# Mutating a nanobody against GTP pyrophosphokinase

A glutamate stood out at the binding site on this GTP pyrophosphokinase from Pseudomonadota: a negative charge beside a helical patch of leucine, isoleucine and methionine. All structures and outcomes here came from computed predictions, with no affinity measured.

Target: MNLQRAIEIALEAHKGALDKGGNPYILHPLRLMLQMDSEEEMIVAILHDVVEDSEKWSFDKLHKEGFSKKIINSLRSVTKENENEDYEKFIDRSVKDKIGRKVKIADISDNLDISRLKEVTDKDILRINKYKKALEKLKL

Starting nanobody: EVQLVESGGGLVQAGESLRLSCAASGSIRNYDLMGWYRQPPGKQREGVAAIWLQTLKVYAESVKGRFAISKANAKNTVYLQMNSLRPEDTAVYYCKVFIQSKIYWGQGTQVTVSS

Predicted structure:
Amino acid sequence: MNLQRAIEIALEAHKGALDKGGNPYILHPLRLMLQMDSEEEMIVAILHDVVEDSEKWSFDKLHKEGFSKKIINSLRSVTKENENEDYEKFIDRSVKDKIGRKVKIADISDNLDISRLKEVTDKDILRINKYKKALEKLKL
Amino acid sequence: EVQLVESGGGLVQAGESLRLSCAASGSIRNYDLMGWYRQPPGKQREGVAAIWLQTLKVYAESVKGRFAISKANAKNTVYLQMNSLRPEDTAVYYCKVFIQSKIYWGQGTQVTVSS
């Protein structure tokens, strides 16, 4: 299964979604792909929020589309297992996967770019601090 | 094999503009990615702008609003219009394409922006 199909899935999954700054959400995973060096990395980057954000898509459905077990495992490493998973344990799982680590570094770095926010709230500041701590662990 | 030839680099003053061109040896109509990357002195290569699936344009935040990527299918050429150039835009600029699961790079063109 190829990059073109992955982008099509992401476009469907994120259709109509906006980021916190009011921009089309799809621009976030597209920016992540810009930082990737291989087809597998690009596929994991573009799909990294699809399972979490879309009720139409699951890891099983992605497998049936023909995405490899390697890609699926990397996607699992950057997807929370549930809403209650400890964030530090989640980051620990991302660190262990080579592609997942690279994608998660890019993901957090993109989320730290406050220039796209219309207003920086107290909740945004707390999230920024959490992200900075996670980024330190991922870069070790 | 796809061959890519970049041109349009040079030495300019801050605030000026340059237009980079990347001529491909064959048709660009079926490329999954056509993009520009740059390597600043002493730093890793970074993505600047890309066209995904012929239509989806994306930009690095550092160049958004100043740079514009475009293409001319009839000329098999991808462009990067660079406006309001800053010294931090100094880098070797590379064209990159992705087709049939293979990545191809040009040899690069130097852009130097003096303060």
């Amino acid at each position: 299964m190829n990059l073109q199909r992955a982008i099509e899935i992401a476009l469907e999954a994120h259709k109509g979604a906006l980021d916190k700054g009011g921009n089309p959400y799809i621009l976030h995973p597209l920016r992540l792909m810009l930082q990737m060096d291989s087809e597998e990395e690009m596929i994991v980057a573009i799909l990294h929020d699809v399972v979490e954000d879309s009720e139409k898509w699951s890891f099983d459905k992605l497998h049936k589309e023909g995405f490899s077990k390697k890609i699926i495992n990397s996607l699992r490493s950057v997807t929370k297992e549930n809403e209650n998973e400890d964030y530090e344990k989640f980051i620990d799982r991302s660190v262990k996967d080579k592609i997942g680590r690279k994608v998660k570094i890019a993901d957090i770095s993109d989320n730290l770019d406050i220039s796209r926010l219309k207003e920086v709230t107290d909740k945004d500041i707390l999230r920024i601090n959490k992200y900075k701590k996670a980024l330190e662990k991922l870069k070790l | 094999e796809v061959q890519l030839v970049e041109s349009g680099g040079g030495l300019v003053q801050a605030g000026e503009s340059l237009r980079l061109s990347c001529a491909a040896s064959g048709s660009i109509r079926n490329y999954d990615l056509m993009g520009w990357y740059r390597q600043p002195p002493g730093k890793q290569r970074e993505g600047v702008a890309a066209i995904w699936l012929q239509t989806l344009k994306v930009y690095a935040e550092s160049v958004k609003g100043r740079f514009a990527i475009s293409k001319a299918n009839a000329k098999n050429t991808v462009y990067l219009q660079m406006n309001s150039l800053r010294p931090e835009d100094t880098a070797v600029y590379y064209c990159k394409v992705f087709i049939q699961s293979k990545i191809y790079w040009g040899q690069g063109t130097q852009v130097t922006v003096s303060s």

Each step mutated the template, meaning the best design so far. Mutated residues always belong to the binder, and numbering runs sequentially along each chain rather than by an antibody scheme.

## Step 1. Trp52 to Ile, Val58 to Asp, Lys96 to Met

In CDR2, Trp52 lay against the target's Leu3, Ile7, Leu30, Met33 and Met42, and Val58 against its Leu30 and Arg31. Lys96 in CDR3 grazed target Met36 and Met42. Predicted binding was greatly reduced, and no reliable pose emerged. Shrinking the aromatic residue and putting a charge beside the hydrophobic patch were both plausible causes.

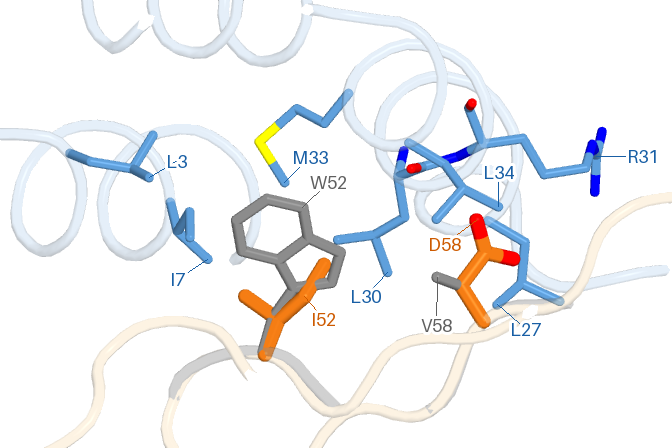
Trp52 to Ile and Val58 to Asp overlaid on the template pose, with old side chains gray, new ones orange and target residues, including Ile7, Leu30 and Arg31, blue. Here and below, any dashes link polar atoms that lie close in one sampled model; some don't hold up in repeat predictions, and the text doesn't count them.

## Step 2. Asn30 to Gly

Asn30 in CDR1 had no lasting contact with the target. The mutation was predicted to be harmless but brought no gain, so it was not kept. Glycine made no steady contact either, which probably explained the indifference.

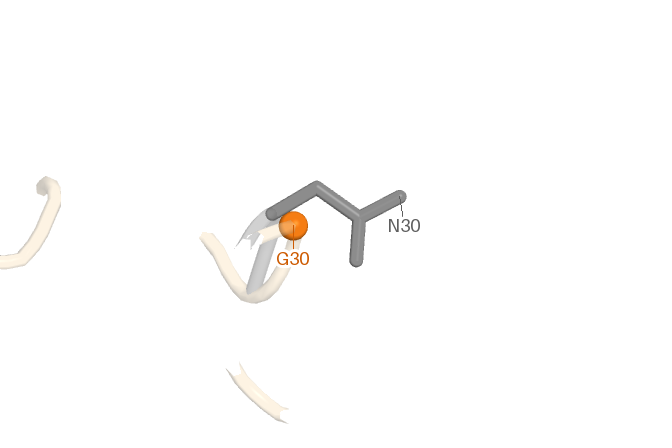
Asn30 to Gly, with no target residue near enough to draw.

## Step 3. Leu53 to Gln

Leu53 in CDR2 rested on target Gln4 and Ile7. Its replacement was computed to be unfavorable. Glutamine reached the same residues, but its polar amide was presumably a poorer partner for the isoleucine.

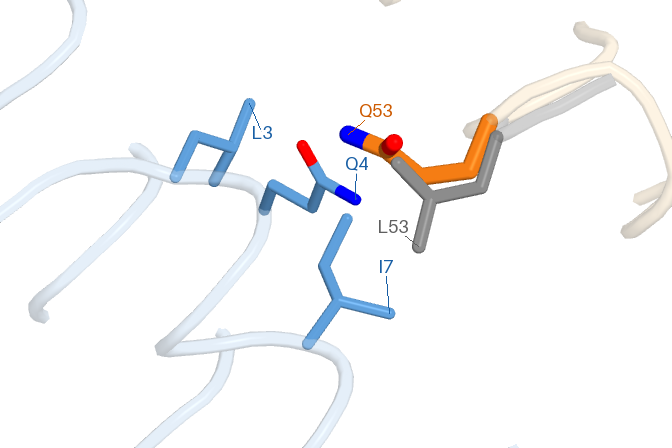
Leu53 to Gln beside target Leu3, Gln4 and Ile7.

## Step 4. Asp32 to Glu, Leu53 to Phe, Phe98 to Thr

Asp32 in CDR1 skimmed target Gln4, Leu53 met target Gln4 and Ile7, and Phe98 in CDR3 leaned on target Leu3 and Glu39. Together the mutations were predicted to be very harmful. The binder could not be placed with confidence. Crowding at position 53 or lost packing at 98 may have contributed.

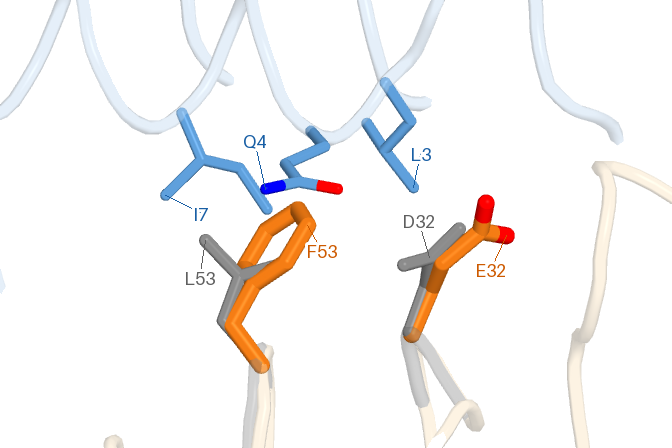
Leu53 to Phe and Asp32 to Glu overlaid on the template pose, near target Leu3, Gln4 and Ile7.

## Step 5. Ser101 to Asn

Ser101 in CDR3 formed a hydrogen bond with target Glu39. This single mutation sharply reduced predicted binding and left no dependable pose. Asparagine can also donate hydrogen bonds, so its geometry may have been at fault, though the contacts did not explain so large a loss.

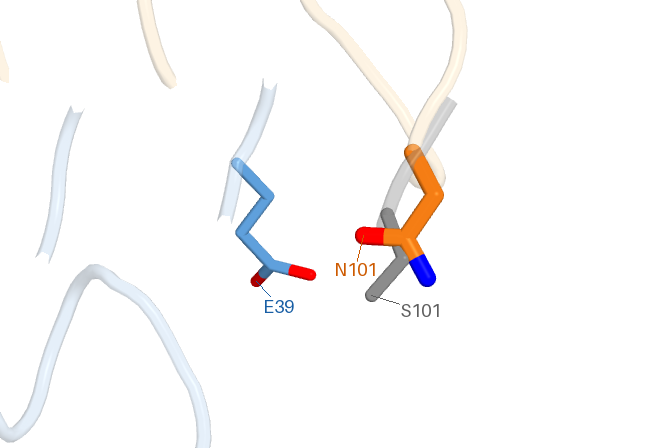
Ser101 to Asn beside target Glu39.

## Step 6. Val58 to Asn, Tyr59 to Trp, Ser101 to Tyr

Val58 touched target Leu30 and Arg31, its neighbor Tyr59 brushed target Arg31 and Leu34, and Ser101 bonded to target Glu39. The set was computed to be strongly unfavorable, with no convincing complex. Added polarity at 58 or added bulk at 59 or 101 could each have been responsible.

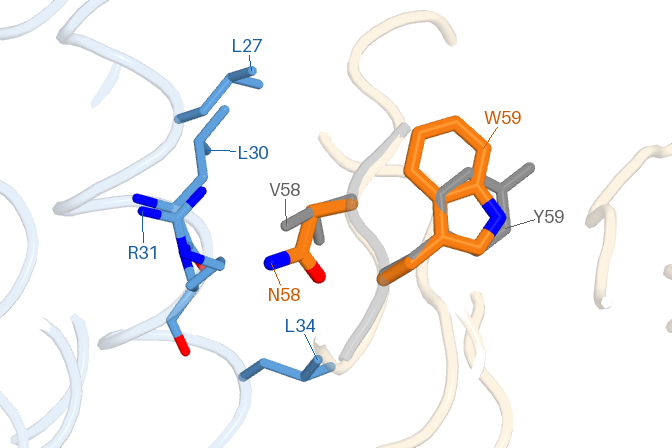
Val58 to Asn and Tyr59 to Trp overlaid on the template pose, near target Leu27, Leu30, Arg31 and Leu34.

## Step 7. Trp52 to Tyr

Trp52 spanned the target's Leu3, Ile7, Leu30, Met33 and Met42. Predicted binding was improved, and this variant became the template. Tyrosine kept the contacts with Ile7, Leu30 and Met33 and added a hydrogen bond to the backbone of target Leu34, while binder Phe98 picked up target Met42. The smaller ring apparently preserved enough packing while its hydroxyl supplied a polar anchor.

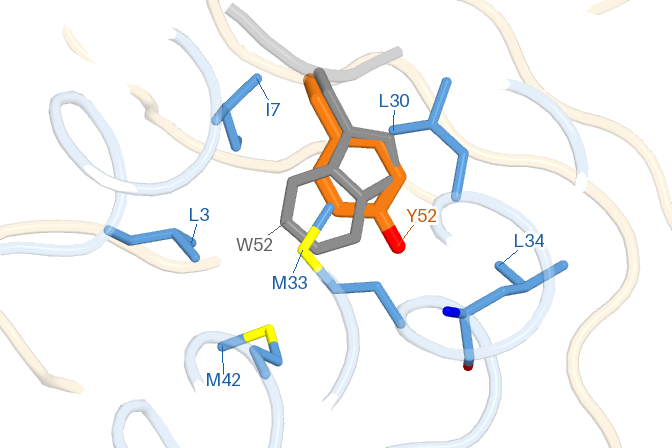
Trp52 to Tyr among target Leu3, Ile7, Leu30, Met33, Leu34 and Met42.

## Step 8. Lys96 to Val

In the new template, Lys96 donated a hydrogen bond to the backbone of Met36, in a target loop. Valine was predicted to be severely harmful, and no trustworthy pose was found. A short, nonpolar side chain could not offer that bond, a likely reason for the loss.

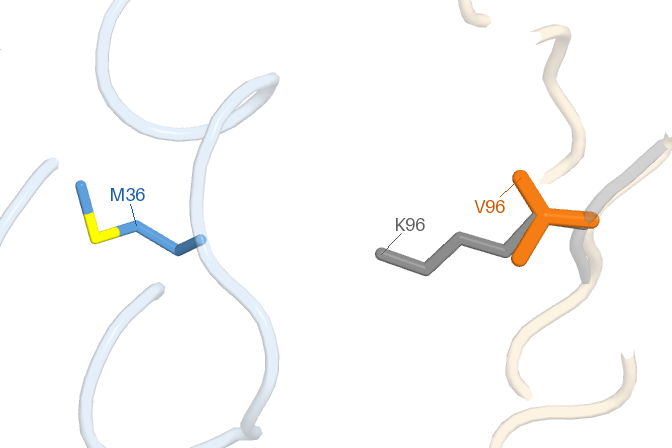
Lys96 to Val overlaid on the template pose, beside target Met36.

## Step 9. Leu56 to Phe

Leu56 in CDR2 sat against target Leu11. With phenylalanine, predicted binding was much reduced. The ring still touched Leu11, so the contacts gave no clear explanation, although its rigid bulk may have fitted poorly.

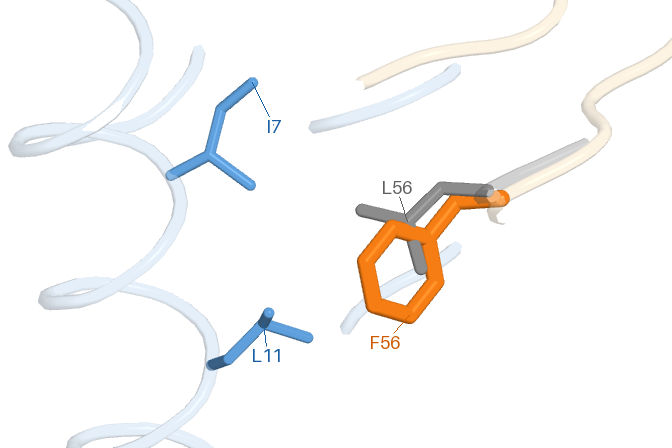
Leu56 to Phe beside target Ile7 and Leu11.

## Step 10. Arg29 to Ser, Phe98 to Leu, Ser101 to Lys

Arg29 in CDR1 had no stable target partner. Phe98 touched the target's Leu3, Glu39 and Met42, and Ser101 bonded to the same glutamate. The combination was predicted to be helpful, and all three mutations entered the template.

Lys101 formed a salt bridge with Glu39, which was also the remaining packing partner of Leu98. Binder Leu33 now met target Met42, Tyr52 traded target Leu30 for Leu3, and binder Asp32 came near the like charge of Glu39. The salt bridge and repacking may have outweighed that repulsion, but no single mutation could be credited.

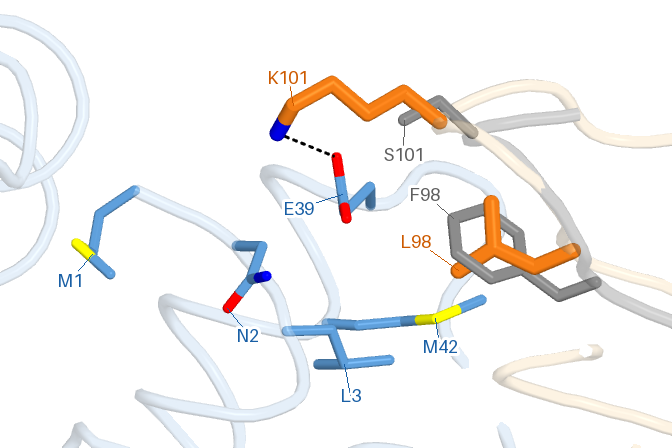
Phe98 to Leu and Ser101 to Lys near target Leu3, Glu39 and Met42.

## Step 11. Leu53 to Ser

Leu53 still covered target Gln4 and Ile7. Serine was computed to be highly unfavorable. It hardly reached either residue, Tyr52 lost target Leu3, and hydrogen bonds from binder Gly47 to target Gln35 and from Lys96 to the target's Asp37 backbone disappeared, although Val58 gained target Arg31. Taken with step 3, this suggested that position 53 needed both reach and nonpolar character.

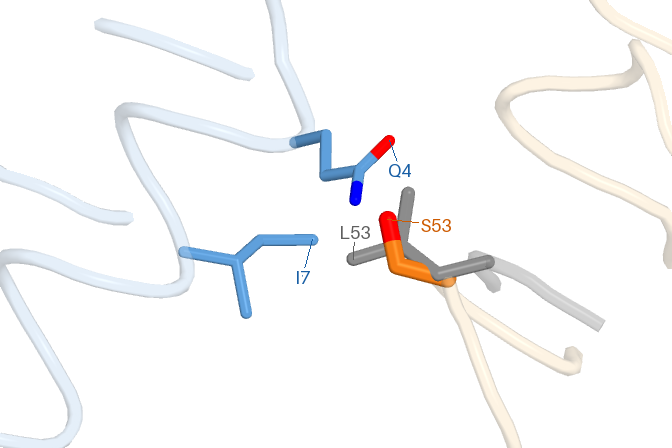
Leu53 to Ser beside target Gln4 and Ile7.

## Step 12. Tyr52 to Val, Leu53 to Phe, Leu56 to Trp

Tyr52 contacted the target's Leu3, Ile7 and Met33, Leu53 its Gln4 and Ile7, and Leu56 now its Leu30. Predicted binding fell steeply, and the pose became uncertain. All three replacements were hydrophobic, which suggested that the patch also demanded a matching shape.

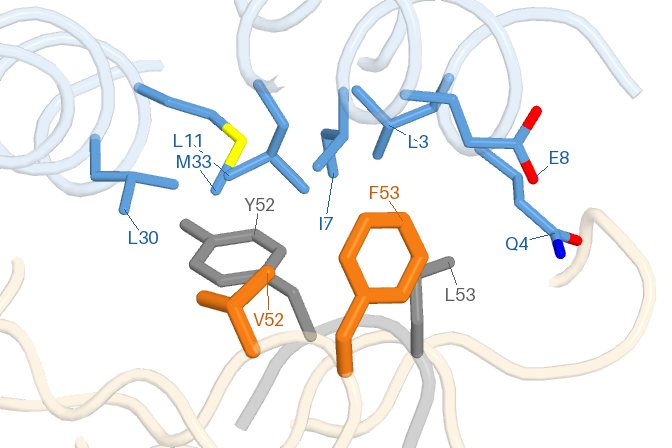
Tyr52 to Val and Leu53 to Phe near target Leu3, Gln4, Ile7 and Met33.

## Step 13. Val58 to Ile

Val58 nestled against target Leu30 and Leu34. Adding one carbon was predicted to be very harmful. Isoleucine touched target Leu30 and Arg31, while Tyr52 lost target Leu3 and Lys96 lost its bond to the target's Asp37 backbone. The extra bulk probably nudged the binder out of register.

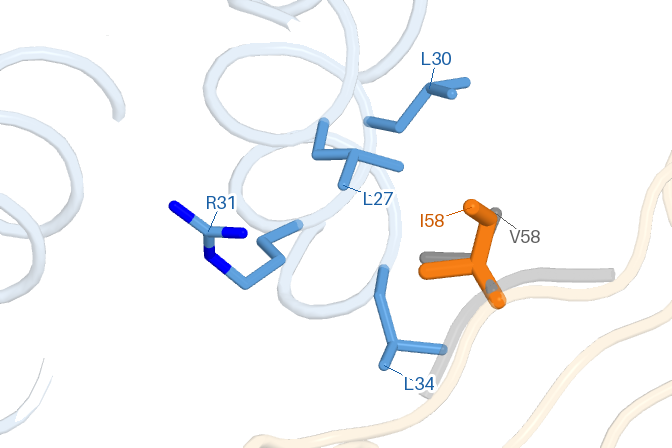
Val58 to Ile among target Leu27, Leu30, Arg31 and Leu34.

## Step 14. Ser29 to Arg, Leu33 to Met, Lys101 to Ser

Ser29 had no persistent contact, Leu33 in CDR1 pressed on target Met42, and Lys101 paired with target Glu39. The result was computed to be strongly unfavorable and lacked a credible pose. Arg29 and Ser101 had both served in earlier templates, casting suspicion on the new methionine, though it was not tested alone.

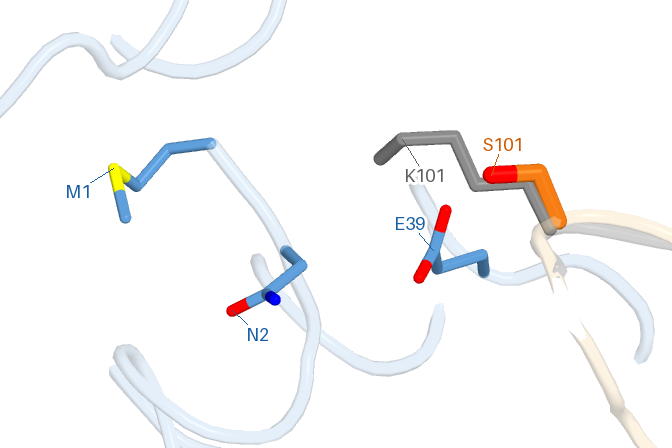
Lys101 to Ser overlaid on the template pose, near target Met1, Asn2 and Glu39.

## Step 15. Tyr52 to Phe, Lys57 to Pro, Lys101 to Ser

Tyr52 lay on target Leu3, Ile7 and Met33, Lys57 in CDR2 had no regular partner, and Lys101 held its salt bridge to target Glu39. Predicted binding was improved, and the three mutations were kept.

Phe52 retained the tyrosine's contacts and added target Leu34, Pro57 made no steady contact, and Ser101 again hydrogen-bonded to Glu39. A less polar ring or a stiffer loop may have helped, but their effects were not separated. The salt bridge appeared dispensable in this setting.

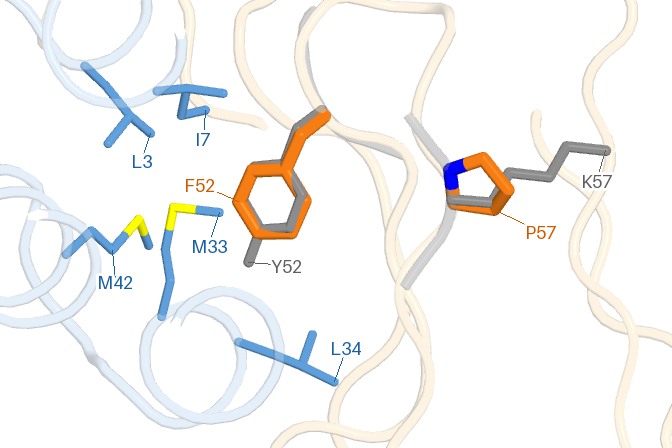
Tyr52 to Phe and Lys57 to Pro, with target Leu3, Ile7, Met33, Leu34 and Met42.

## The resulting design and what the target favored

The design from step 15 was the best overall, with predicted binding far better than at the start and a confidently modelled interface. It carried Arg29 to Ser, Trp52 to Phe, Lys57 to Pro and Phe98 to Leu.

Final nanobody: EVQLVESGGGLVQAGESLRLSCAASGSISNYDLMGWYRQPPGKQREGVAAIFLQTLPVYAESVKGRFAISKANAKNTVYLQMNSLRPEDTAVYYCKVLIQSKIYWGQGTQVTVSS

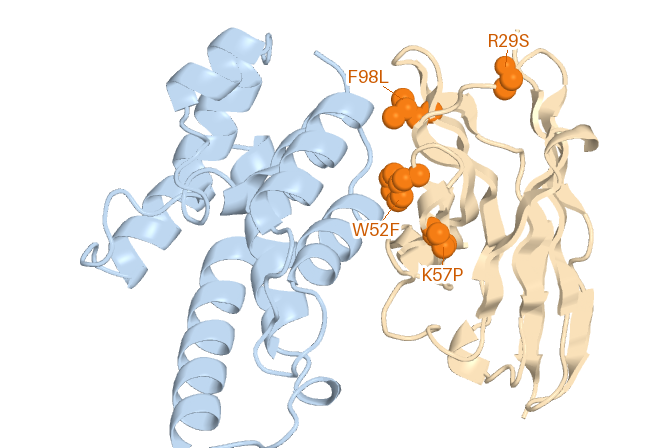
The final complex, with the target pale blue, the binder pale orange and side chains that differ from the start as orange spheres.

The predictions favored a closely fitted hydrophobic CDR2 over the target's Leu3, Ile7, Leu30, Met33 and Leu34. That meant Phe or Tyr at binder position 52, leucines at 53 and 56, and valine at 58. Beside this patch, they favored Lys96 bonding to the backbone of target Met36 and Asp37, and Ser or Lys at 101 engaging target Glu39.

Binder Leu33 and Leu98 packed against target Met42 and Glu39, respectively, but were never varied alone. In the framework, Tyr37 bonded to the target's Leu34 backbone and Glu61 formed salt bridges with its Arg31 and Arg116, and neither was mutated.

The predictions argued against polar residues at binder position 53, extra bulk at 56 or 58, a short nonpolar residue at 96, and asparagine at 101. Even conservative mutations could be costly, so size and shape seemed to matter alongside chemical class.